Substitutions in a minibinder against a PqqD family protein

Target, a PqqD family protein from Bacillota: MGLFKRKVELKITEQENGAIIFDKTHGIYFQTNNVGTYIIQLLSKGKNTDEIIDAVAEQFNISKNQARTDVTEFLFSLKKAGIA

Starting binder, 67 residues: SEELERRQIDLLGERLAALIAGDTARVRAIEDALRRVAREFGYEAEIETNDKGAWSHKVRLRPIPPQ

Backbone model:
């Protein structure tokens, strides 16, 4: 996936109510809820931001505006953490 | 190390369950355990929390500087 372009080892551990993303290179654990877990899955399938927003809105039965807010804030948090 | 990874992942899973259950005291106790376990392996844990959106916690392990 283009989000993880540089040489970074990531481990994703899915749990009942979310997932943990472990960046072994940077020593960062990032805990997501079910929405964030779904976003990560779509990113690993190569979906772009607009595709992810639409899918999140449909999957979680929320407005497109709310999905856009959740998706964009999550992607920014990943970039700020150095994971993306 | 794999032991540090396993213990951190287990603790974060327990923390998420406690957060969903609304058990604030247990959430705090687990955050203390995250820091304590990190220190056992020579790291200081920086914990950032979020109460909305798609994520709830970020834990960054920083090596403890030599004296």
């Amino acid at each position: 996936m283009g989000l993880f372009k540089r040489k970074v080892e990531l481990k994703i551990t899915e749990q009942e109510n979310g997932a943990i993303i472990f960046d072994k290179t940077h020593g960062i654990y990032f805990q997501t809820n079910n929405v964030g877990t779904y976003i990560i899955q779509l990113l690993s399938k190569g979906k772009n931001t607009d595709e992810i927003i639409d899918a999140v809105a449909e999957q979680f039965n929320i407005s497109k505006n709310q999905a856009r807010t959740d998706v964009t804030e999550f992607l920014f948090s990943l970039k700020k953490a150095g994971i993306a | 190390s794999e032991e540090l990874e396993r213990r951190q992942i287990d603790l974060l899973g327990e923390r998420l369950a406690a957060l969903i259950a609304g058990d604030t005291a247990r959430v705090r106790a687990i955050e203390d355990a995250l820091r304590r376990v990190a220190r056992e392996f020579g790291y200081e844990a920086e914990i950032e929390t979020n109460d909305k959106g798609a994520w709830s916690h970020k834990v960054r392990l920083r090596p403890i500087p030599p004296q």

The site spans a target strand, Gly27 to Asn33, neighbouring strand residues including Ile20 and Phe22, and a helical surface bearing Phe74, Ser77 and Ala81. The binder's second strand pairs with the target strand through backbone hydrogen bonds, while its first helix lies over target Ile20 and Tyr29. All structures and outcomes are computed rather than measured, so any statement about binding is a prediction.

Each trial modifies the best design so far, called the reference, and is compared with it. Substituted residues belong to the binder, and the residues they touch belong to the target.

Trial 1. Lys58Phe replaces a second-strand lysine that rests against target Ile28 and Ala81. The result is a predicted gain, and the variant becomes the reference. Phe58 packs against Phe30, Ser77, Ala81 and Ile83, between the target's strand and helix. An aromatic ring probably suits this largely nonpolar recess better than a flexible, charged chain.

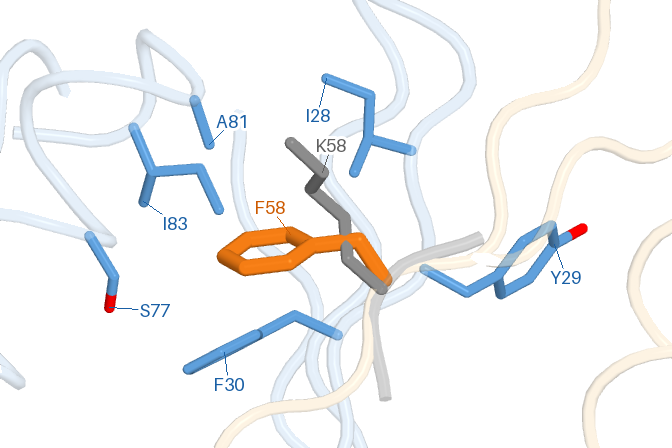
Lys58Phe beside target Phe30, Ser77, Ala81 and Ile83, with the old side chain gray, the new one orange and target residues blue. Throughout, dashed lines are the polar contacts of just the one model drawn; the discussion ignores those that don't recur across predictions.

Trial 2. Ala54Pro alters the loop before the second strand, where alanine touches target Val35 and Phe74. Predicted binding is essentially unchanged, so the reference stands. Proline keeps those contacts and reaches Asp70, but binder Gly53 loses its backbone hydrogen bond to Asn33. The two effects may cancel.

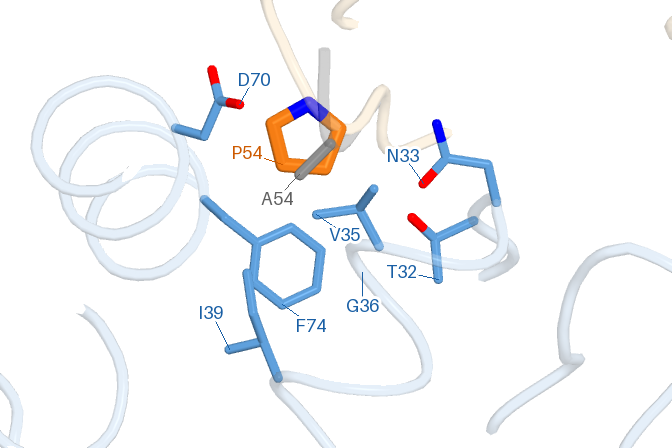
Ala54Pro with target Asn33, Val35, Asp70 and Phe74.

Trial 3. Leu61Lys changes a second-strand residue that packs against target Tyr29 and pairs with the Gly27 backbone. A large predicted loss follows. The model cannot place this binder reliably, leaving no new contacts to interpret. Leucine's compact, nonpolar cover for Tyr29 may be hard to replace with a charged chain.

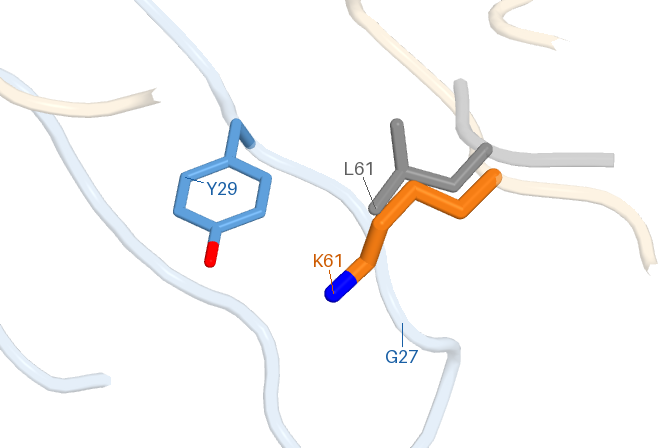
Leu61Lys with target Gly27 and Tyr29.

Trial 4. Leu61Arg replaces the same leucine, again at target Gly27 and Tyr29. This too gives a large predicted loss. Arginine only grazes Phe22, Gly27 and Tyr29, and the backbone bond to Gly27 is gone. Together with the lysine result, this suggests that a long, positively charged side chain unsettles this end of the strand pairing.

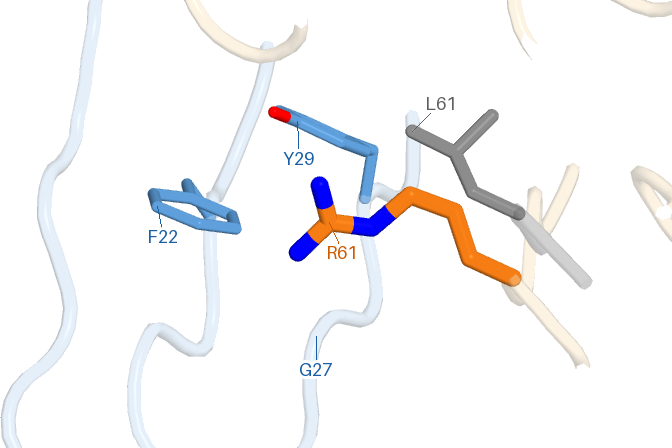
Leu61Arg with target Phe22, Gly27 and Tyr29.

Trial 5. Leu12Asp and Leu16Phe change the first helix together. Leu12 packs against target Ile20, Tyr29 and Gln31 and makes a backbone hydrogen bond with Gln31, while Leu16 touches Gln15 and Gly18. The pair produces a large predicted loss, with no dependable binding geometry. Burying aspartate against a nonpolar surface would be costly, but this trial cannot separate the substitutions.

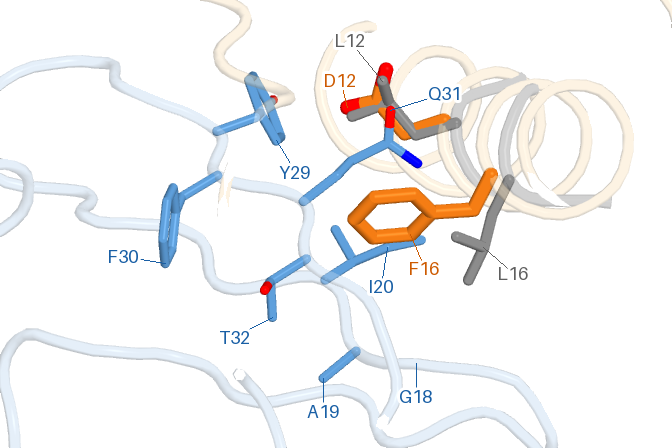
Leu12Asp and Leu16Phe, laid onto the earlier design's pose, near target Gly18, Ile20, Tyr29 and Gln31.

Trial 6. Leu16Phe is now made alone, replacing the leucine beside target Gln15 and Gly18. The predicted loss is again large. Phenylalanine lies against Asn17 and Gln31, while binder Leu12 loses its packing on Gln31 and binder Arg15 its hydrogen bond there. The rigid ring may crowd this polar edge. Because it suffices for a large loss, the effect of Leu12Asp remains unknown.

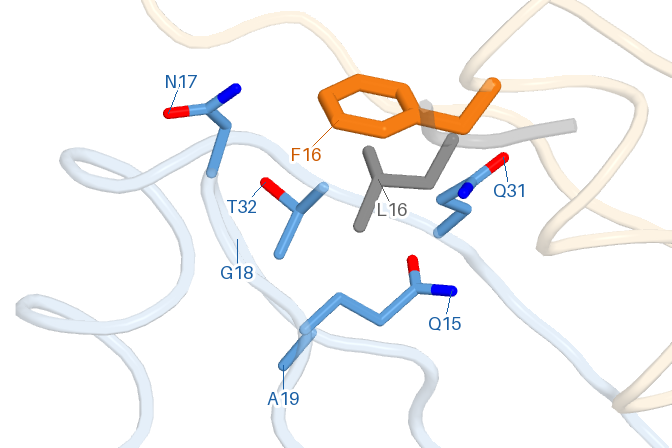
Leu16Phe with target Gln15, Asn17, Gly18 and Gln31.

Trial 7. Phe58His exchanges the ring that contacts target Phe30, Ser77, Ala81 and Ile83. The model returns a large predicted loss. Histidine touches Ile28, Phe30 and Ala81 but no longer Ser77 or Ile83. Being smaller and more polar, it probably fills the recess less well and is harder to remove from water.

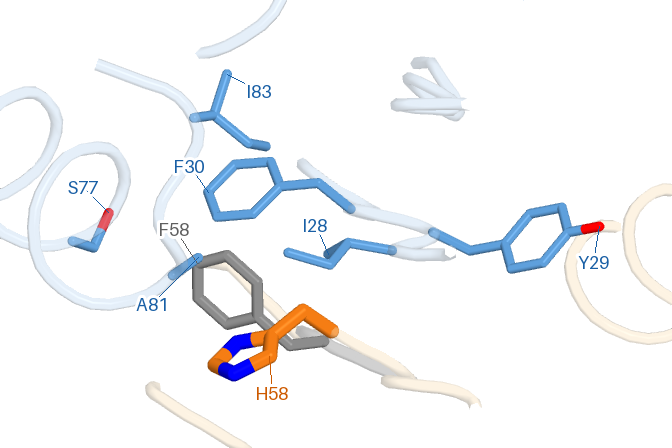
Phe58His with target Ile28, Phe30, Ser77, Ala81 and Ile83.

Trial 8. Asn50Arg and Ser56Asp alter both binder strands. Asn50 just brushes target Ser77, whereas Ser56 hydrogen-bonds to it and packs against Phe30. Together they bring a large predicted loss, and the binder's placement becomes uncertain. Aspartate may be unable to occupy serine's sheltered position without a charge penalty, although arginine could also be responsible.

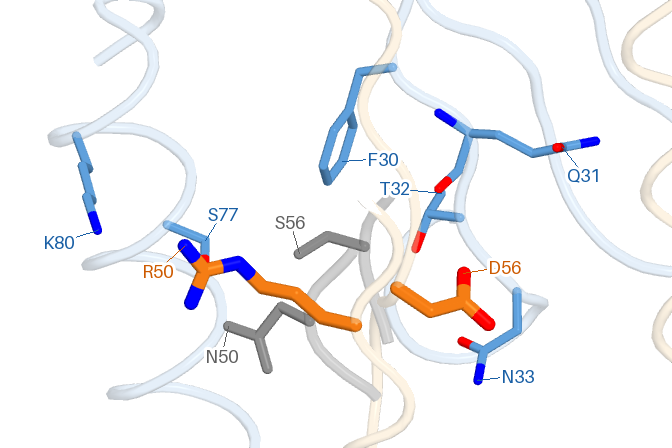
Asn50Arg and Ser56Asp with target Phe30, Ser77 and Lys80.

Trial 9. Leu12His replaces the helix leucine lying on target Ile20, Tyr29 and Gln31. The outcome is a large predicted loss. Histidine still reaches Ile20 and Tyr29 but loses both the packing and the backbone hydrogen bond with Gln31. A flat, polar ring seems a poor match for a patch that accommodates a branched hydrocarbon.

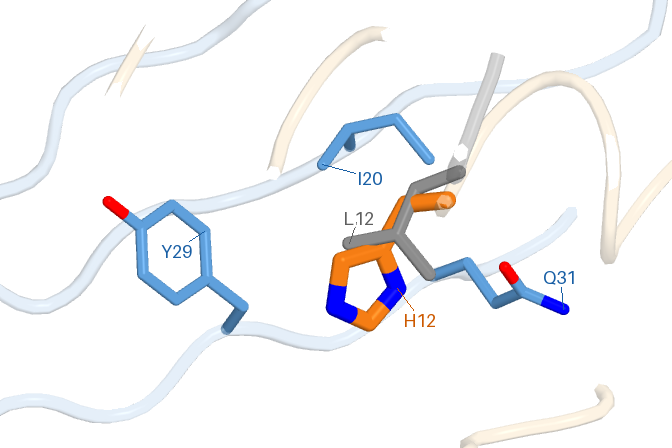
Leu12His with target Ile20, Tyr29 and Gln31.

Trial 10. His57Val changes a second-strand residue whose backbone pairs with target Gln31. It yields a large predicted gain and is carried into the reference. Valine keeps that pairing without adding side-chain contacts. Elsewhere, binder Glu5 gains a salt bridge to Lys11 and Ile9 packs on target Ile20, while contacts around Gln31 are both gained and lost. These shifts do not clearly explain the result, but valine's preference for β-strands may steady the paired segment.

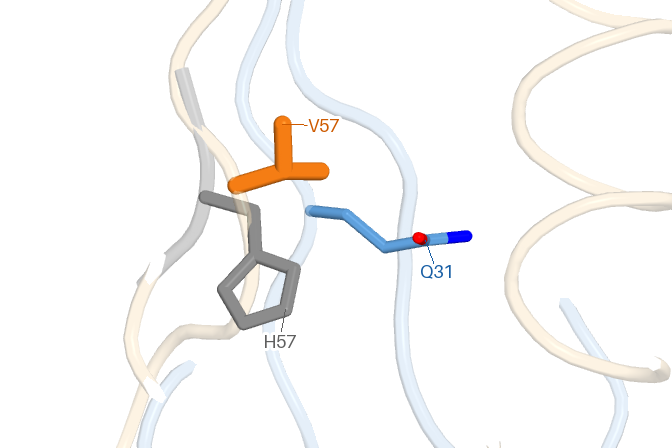
His57Val with target Gln31.

Trial 11. Asn50Ser and Ala54Val are made together. In the current reference, first-strand Asn50 lightly touches target Glu73, and Ala54 packs against Phe74 and pairs with the Asn33 backbone. A predicted gain makes this variant the new reference. Ser50 has no persistent target contact, whereas Val54 keeps the pairing and packs against Val35, Gly36, Asp70 and Phe74. Better filling of this hollow may outweigh the hydrogen bonds lost by binder Gly53 and Trp55, but neither substitution is tested alone.

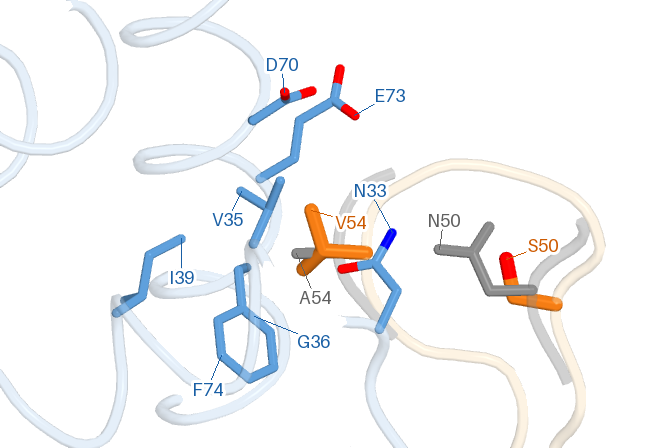
Asn50Ser and Ala54Val with target Asn33, Val35, Gly36, Asp70, Glu73 and Phe74.

Trial 12. Leu61Tyr puts an aromatic ring in place of the leucine that meets target Gly27 and Tyr29. It comes out as a predicted loss. Tyrosine preserves both interactions, but binder Gln8 leaves Tyr29 and Glu5 shifts from Phe22 to Tyr29. The larger ring may disturb the seating of the adjacent helix.

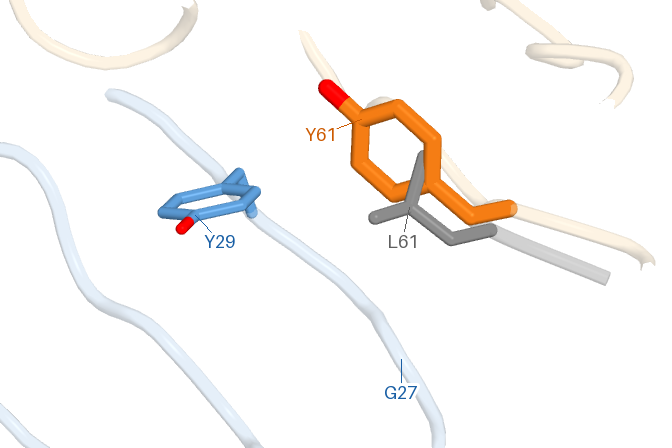
Leu61Tyr with target Gly27 and Tyr29.

Trial 13. Val57Asn and Val59His replace strand residues whose backbones pair with target Gln31 and Tyr29, respectively. The combination incurs a large predicted loss. Both pairings survive and His59 adds packing on Tyr29, although binder Trp55 leaves Phe74. The contacts explain little. Removing strand-favoring, nonpolar valines may weaken the binder's own structure, with the share of each unresolved.

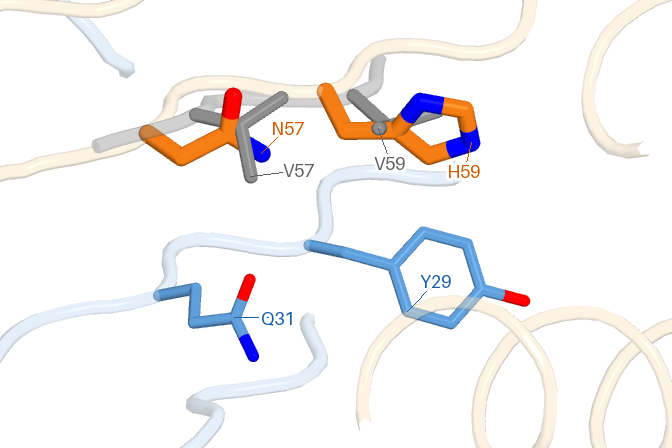
Val57Asn and Val59His with target Tyr29 and Gln31.

Trial 14. Glu5Tyr replaces a first-helix glutamate that forms a salt bridge with target Lys11 and touches Phe22. Predicted binding holds roughly level, and Glu5 is retained. Tyrosine packs against Lys11, Phe22 and Tyr29 and hydrogen-bonds to Thr13. These contacts may simply compensate for the missing charge pair.

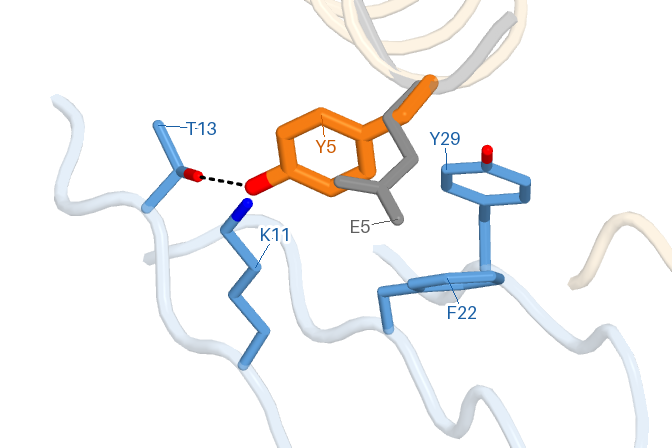
Glu5Tyr with target Lys11, Thr13, Phe22 and Tyr29.

Trial 15. Leu16Lys changes the helix leucine that now rests on target Gln31. There is no appreciable predicted change, and the reference keeps leucine. Lysine maintains that packing and hydrogen-bonds to the Asn17 backbone. Its flexible chain can probably adapt to this polar edge in a way phenylalanine's ring cannot.

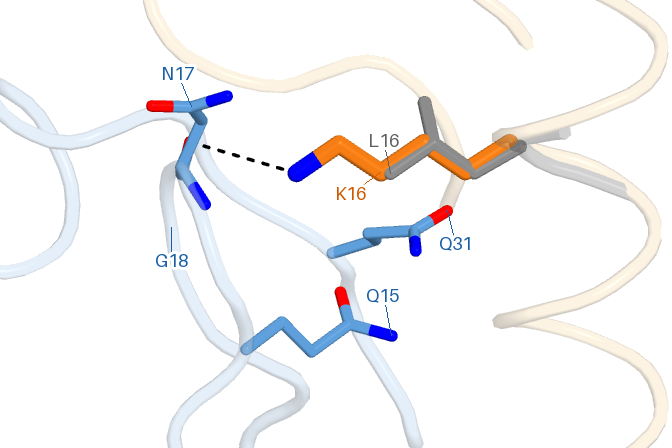
Leu16Lys with target Asn17 and Gln31.

Trial 16. Phe58Tyr adds a hydroxyl to the ring now seated against target Ile28, Phe30, Leu78 and Ala81. A predicted loss results. Tyrosine keeps Phe30 and Ala81 but loses Ile28 and Leu78. The hydroxyl probably hinders seating in the nonpolar recess, consistent with the histidine result.

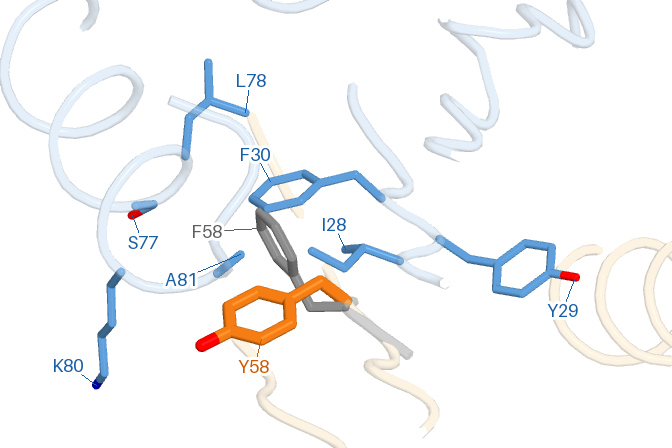
Phe58Tyr with target Ile28, Phe30, Leu78 and Ala81.

The best design is the reference from trial 11, carrying Asn50Ser, Ala54Val, His57Val and Lys58Phe. It shows a large predicted gain over the start, with a confidently modelled interface.

Final binder: SEELERRQIDLLGERLAALIAGDTARVRAIEDALRRVAREFGYEAEIETSDKGVWSVFVRLRPIPPQ

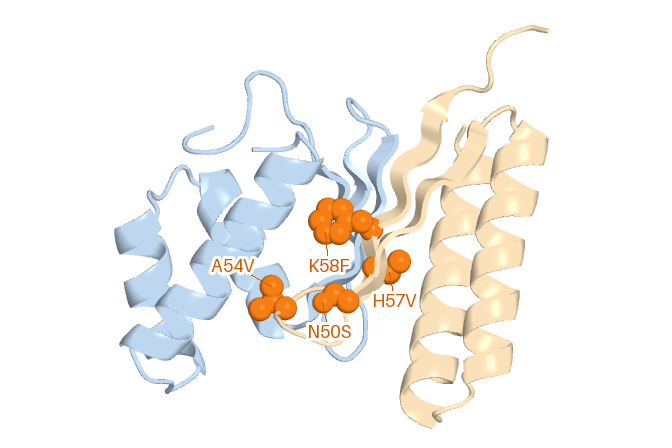
The final complex, with the target pale blue, the binder pale orange and side chains that differ from the start as orange spheres.

The predictions favor a binder that pairs its backbone with target Gly27, Tyr29, Gln31 and Asn33 and adds well-fitted nonpolar side chains. On the binder, they favor phenylalanine at 58 for the recess by target Phe30 and Ala81, strand-forming valine at 57, and leucines at 61 and 12 over target Tyr29 and Ile20, respectively. Valine at 54, beside target Val35 and Phe74, is supported only in combination with Ser50. The edges allow more choice, with glutamate or tyrosine at 5 and leucine or lysine at 16.

The predictions disfavor polar rings at 58, histidine at 12, phenylalanine at 16, and positive charge or tyrosine at 61. They also argue against Asn57 with His59 and Arg50 with Asp56, though only as pairs.